Q: The target is small ribosomal subunit protein bS6 from Bacillota: MRRETGLKYELVYIIDPDVDEEARKALIERFGAMIESNGGTVEKTDEWGKRHLAYPINDKTEGYYVLVNFTAETSVPREIERNLGITESIMKYMVIRVDEKRSVVKPRAQRVAAQESASAAPATEAPAEPAQDE

The starting minibinder is: QDEEAPLYYFVKELRKKGYDVTIEDVKNNPDEFYEMLENMSPEEIEYEEWIILKMALWDYIKKKRKEQQ

A: All structures and binding changes discussed here are computed predictions, unconfirmed by measurement.

Q: Binder K54, in helix 4, rests against target I96. How does K54L bind compared with the starting design?

A: It is predicted to bind more tightly and becomes the reference, the design that mutations build on. Leucine touches target M94 as well as I96, probably suiting this greasy patch better than charged lysine. The binder shifts: its M55 gains a backbone hydrogen bond to target K92, and its Y47 leaves target W48.

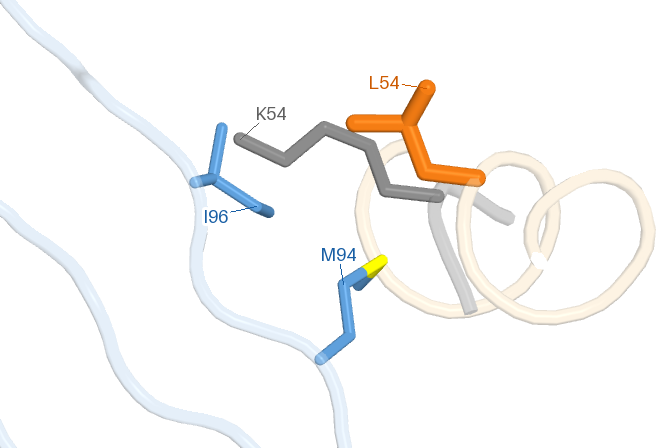
K54L beside target M94 and I96, with the old side chain gray, the new one orange and target residues blue. Here and below, any dashes link polar atoms that lie close in one sampled model; the text counts only contacts that most of the models share.

Q: Which binds more strongly, the reference with L54 against target M94 and I96, or L54S?

A: The reference, by prediction. The mutant has no reliable placement, and serine is probably too small and polar to cover that patch.

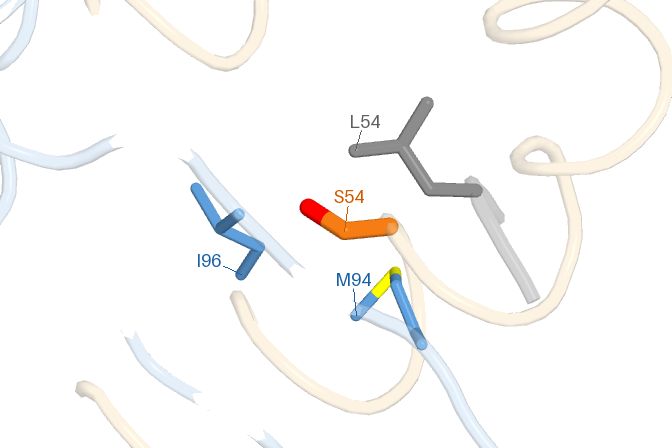
L54S with target M94 and I96.

Q: Binder Y47, in helix 4, hydrogen-bonds to target E10 and touches L67 and V105. Is Y47F neutral?

A: No, it is predicted to be very detrimental, with no dependable bound arrangement. Only the hydroxyl is removed, suggesting that the bond to target E10 matters.

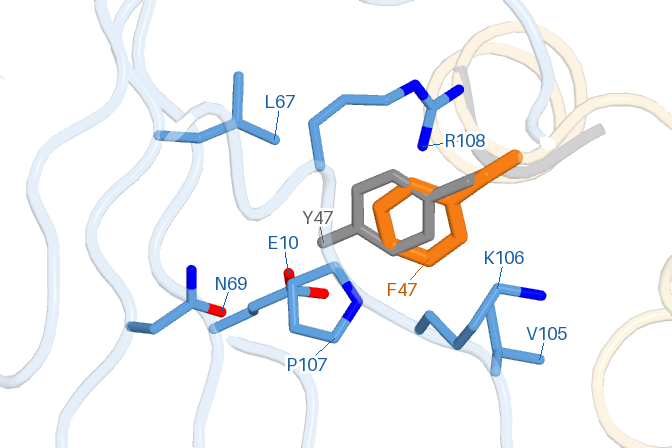
Y47F overlaid on the reference pose, near target E10, L67 and V105.

Q: Binder P6, in helix 1, lies against target Y55. How does P6M compare?

A: Its modelled binding is weaker than the reference's. Methionine still touches target Y55, so the contacts don't explain the loss.

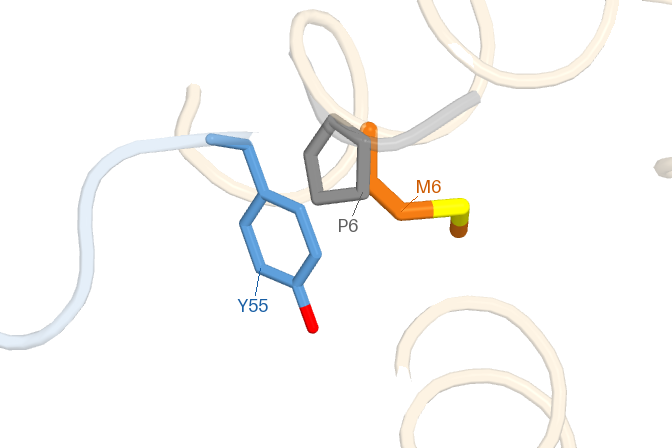
P6M beside target Y55, with the old binder overlaid on the new pose.

Q: Y47N puts a smaller polar group in place of the tyrosine bonded to target E10. Which is stronger, mutant or reference?

A: The reference is expected to bind more strongly. The mutant's placement is uncertain; asparagine may be too short to reach target E10 while covering L67.

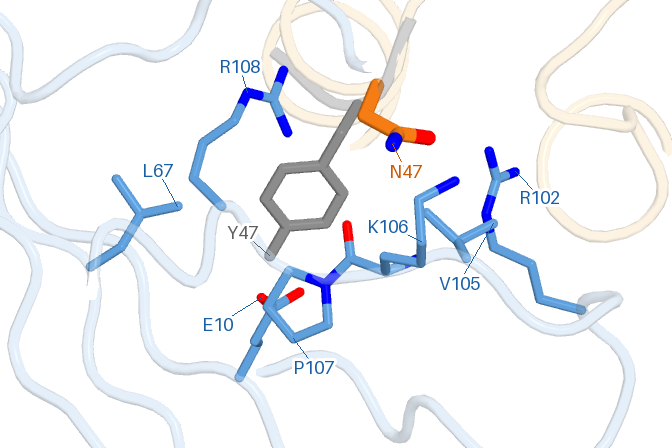
Y47N overlaid on the reference pose, near target E10, L67 and V105.

Q: Binder M55, in helix 4, nestles among target V12, I14, K92, Y93 and M94. Is M55Y neutral?

A: No, computed binding is far weaker, and no convincing complex emerges. A pocket that accommodates flexible methionine probably cannot take a broad, rigid ring.

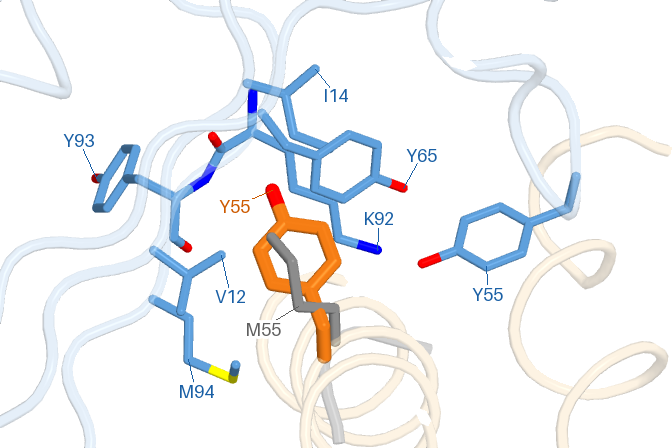
M55Y overlaid on the reference pose, among target V12, I14, K92, Y93 and M94.

Q: L54F puts a ring where leucine meets target M94 and I96. How does it bind?

A: More weakly than the reference, the prediction says. Phenylalanine keeps both partners, while the binder shifts and its D59 presses against target K92. Leucine's shape may simply fit better.

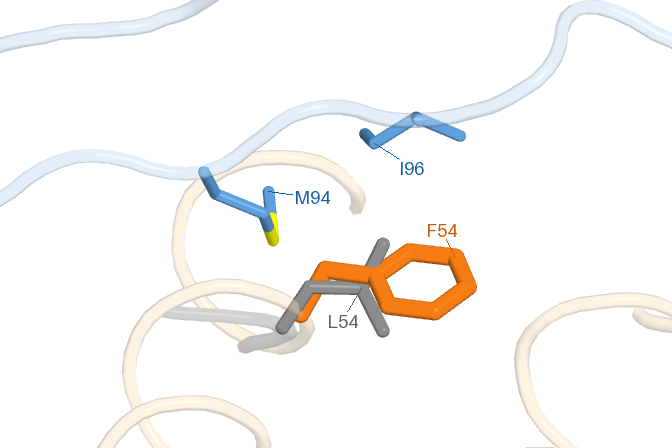
L54F with target M94 and I96, the old binder overlaid on the new pose.

Q: Binder I52, in helix 4, touches target W48. How does I52Y rank against the reference?

A: The mutant is predicted to be stronger and becomes the reference. Tyrosine keeps target W48, reaches Y65 and hydrogen-bonds to R51. Binder Y47 also regains target W48, and binder D59 settles against target K92. A ring with a polar tip seems well matched to this mix of aromatic and charged neighbours.

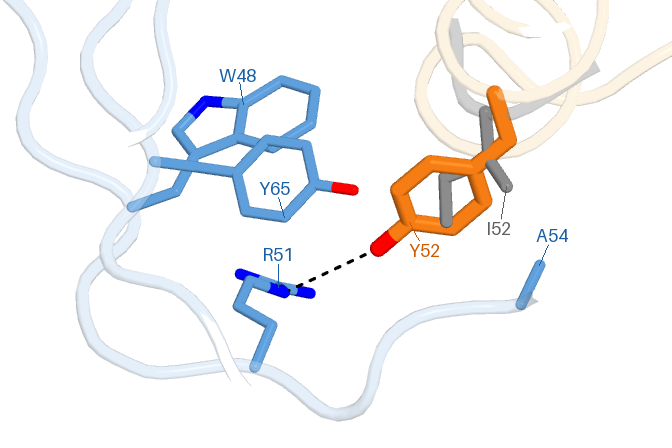
I52Y with target W48, R51 and Y65.

Q: Binder P42, in a loop, touches target V105. Is P42I neutral?

A: No, it is detrimental in the prediction. Isoleucine keeps that contact, but the binder moves, its Y47 gaining target V105 and its W50 losing target R102. Proline's rigidity may help position the loop.

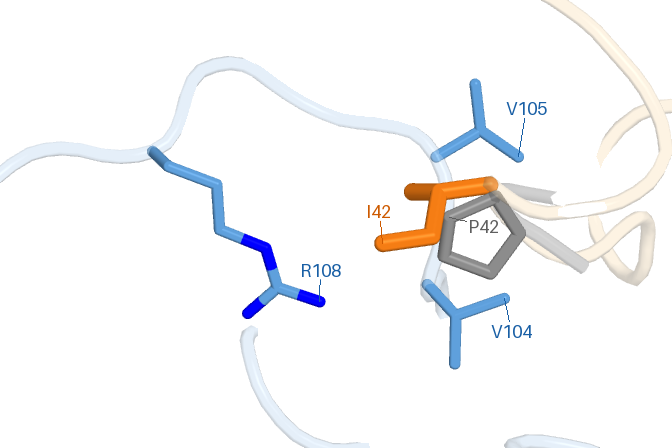
P42I near target V104, V105 and R108, with the old binder overlaid on the new pose.

Q: Binder A56, in helix 4, sits against target Y55. How does A56M compare?

A: It is expected to bind far more weakly than the reference, and cannot be placed reliably. There is probably room for only a small side chain.

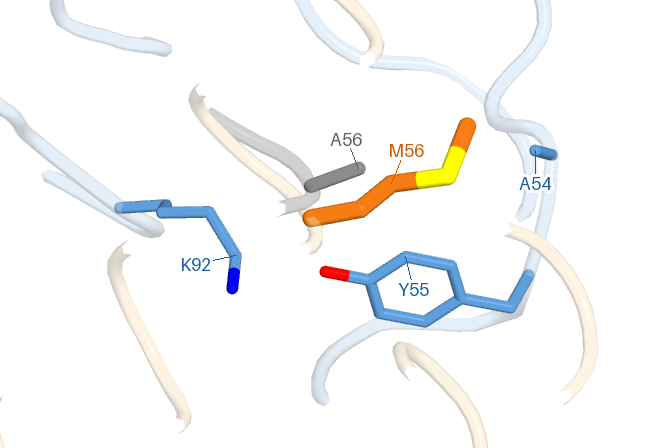
A56M with target A54, Y55 and K92.

Q: Binder K62, in helix 4, only grazes target Y93. Which binds more strongly, K62E or the reference?

A: The prediction favors the reference. Glutamate finds no lasting partner. In the shifted complex, binder L54 gains target I96, binder D59 hydrogen-bonds to target Y55, and binder W50 loses target R102. Repulsion from nearby target E81 could explain the decline.

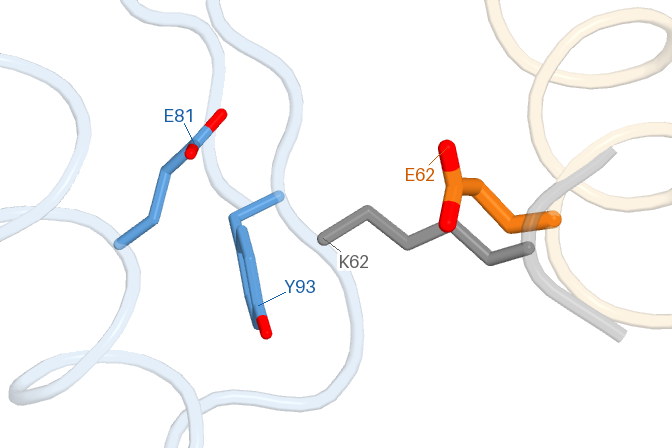
K62E with target E81 and Y93.

Q: Binder Y47 now bonds to target E10 and leans on W48. Is Y47L neutral?

A: No, predicted binding falls sharply, leaving no trustworthy pose. Like phenylalanine, leucine cannot supply the hydrogen bond. Together with asparagine, they suggest that the site needs both reach and a polar tip.

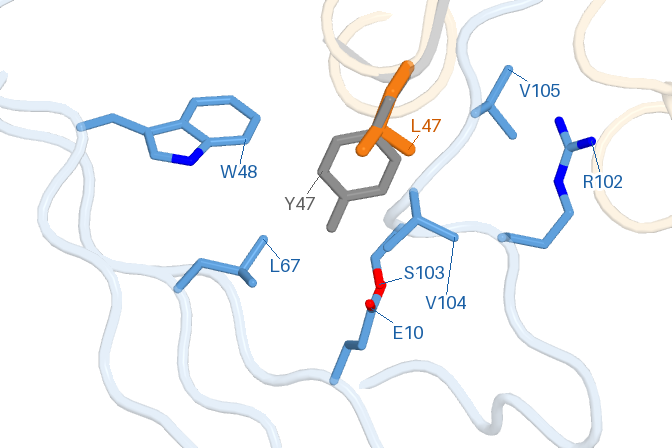
Y47L overlaid on the reference pose, near target E10, W48 and L67.

Q: Binder W50, in helix 4, contacts target I96 and R102. How does W50Y bind?

A: Far more tightly than the reference, by prediction, so it takes over that role. Tyrosine keeps only target I96. The binder shifts, bringing its L54 and W58 onto that same residue, while its D59 loses packing against target K92. The smaller ring may let the helix seat better on the target's strands.

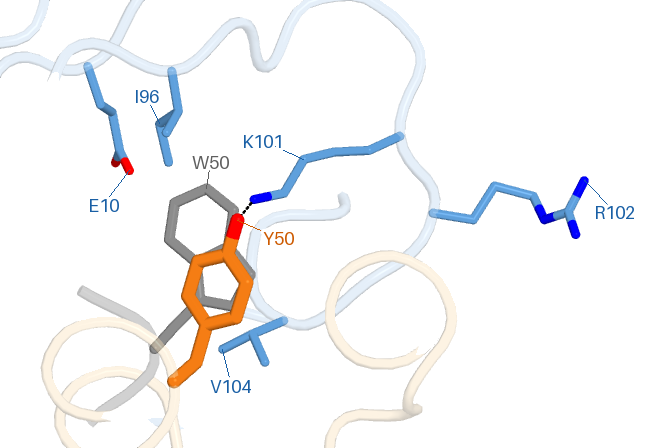
W50Y with target E10, I96 and R102.

Q: Binder Y8, in helix 1, has no consistent target contact. Which is stronger, Y8E or the reference?

A: Neither; their predicted binding is about equal, so the reference stays. Glutamate also lacks a partner, which probably explains the tolerance. The pose changes and binder K62 loses a salt bridge to target E81, apparently at little cost.

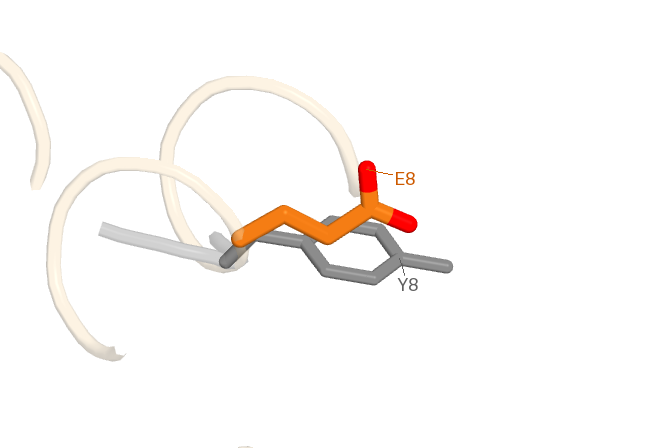
Y8E, with no target residue close enough to draw.

Q: Binder K64, in helix 4, also lacks a steady partner on the target. Is K64Y neutral?

A: Yes, essentially neutral as modelled, and it is not kept. The binder shifts, but tyrosine makes no lasting contact, so the position probably lies outside the interface.

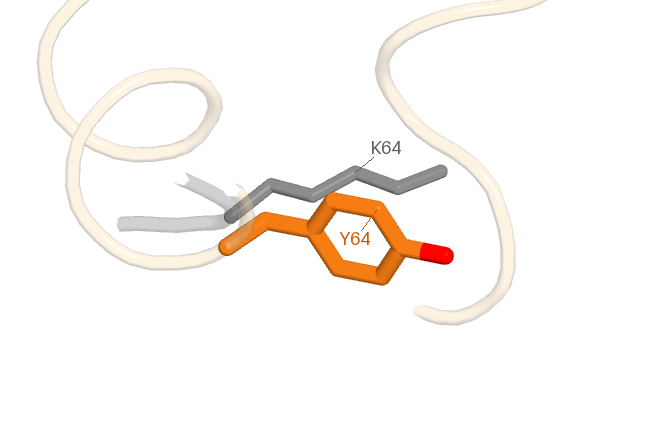
K64Y, with no target residue near enough to show.

Q: Binder E46, in a loop, just brushes target S119. How does E46Y compare?

A: It is predicted to bind about as the reference does, and is not kept. The pose moves and tyrosine finds no stable contact, suggesting that the original touch contributes little.

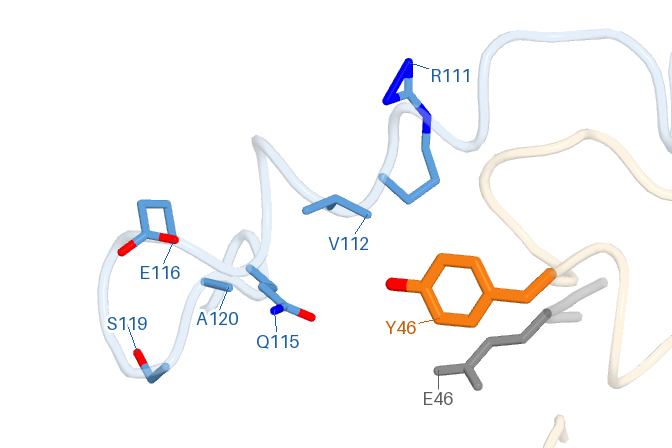
E46Y near target Q115, E116 and S119.

Q: Which design is best overall?

A: W50Y+I52Y+K54L, with a confidently modelled interface and far stronger predicted binding than the start: QDEEAPLYYFVKELRKKGYDVTIEDVKNNPDEFYEMLENMSPEEIEYEEYIYLLMALWDYIKKKRKEQQ

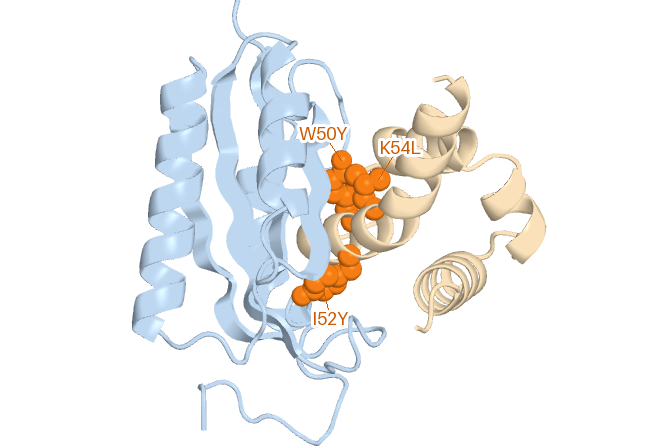
The final complex, with the target pale blue, the binder pale orange and the mutated side chains as orange spheres.

Q: What does this target want from a binder?

A: The predictions favor a helix that lays well-fitted hydrophobic side chains across the target's strands. Binder M55 fills the pocket around target V12, I14 and M94, while binder Y50, L54 and W58 cover the target's M94 and I96 patch. Binder tyrosines 47 and 52 combine packing on target W48 with hydrogen bonds to target E10 and R51, respectively. Binder P6, Y9 and the small A56 meet target Y55. Binder E48 and D59 form salt bridges to target R51 and K92, though no mutant tests them.

On the binder, the predictions argue against replacing tyrosine 47, enlarging residues 55 or 56, putting a polar or aromatic residue at 54, swapping out prolines 6 or 42, or making 62 acidic. Fit seems to count for more than bulk: position 52 prefers tyrosine to the smaller isoleucine, while position 50 prefers it to the larger tryptophan.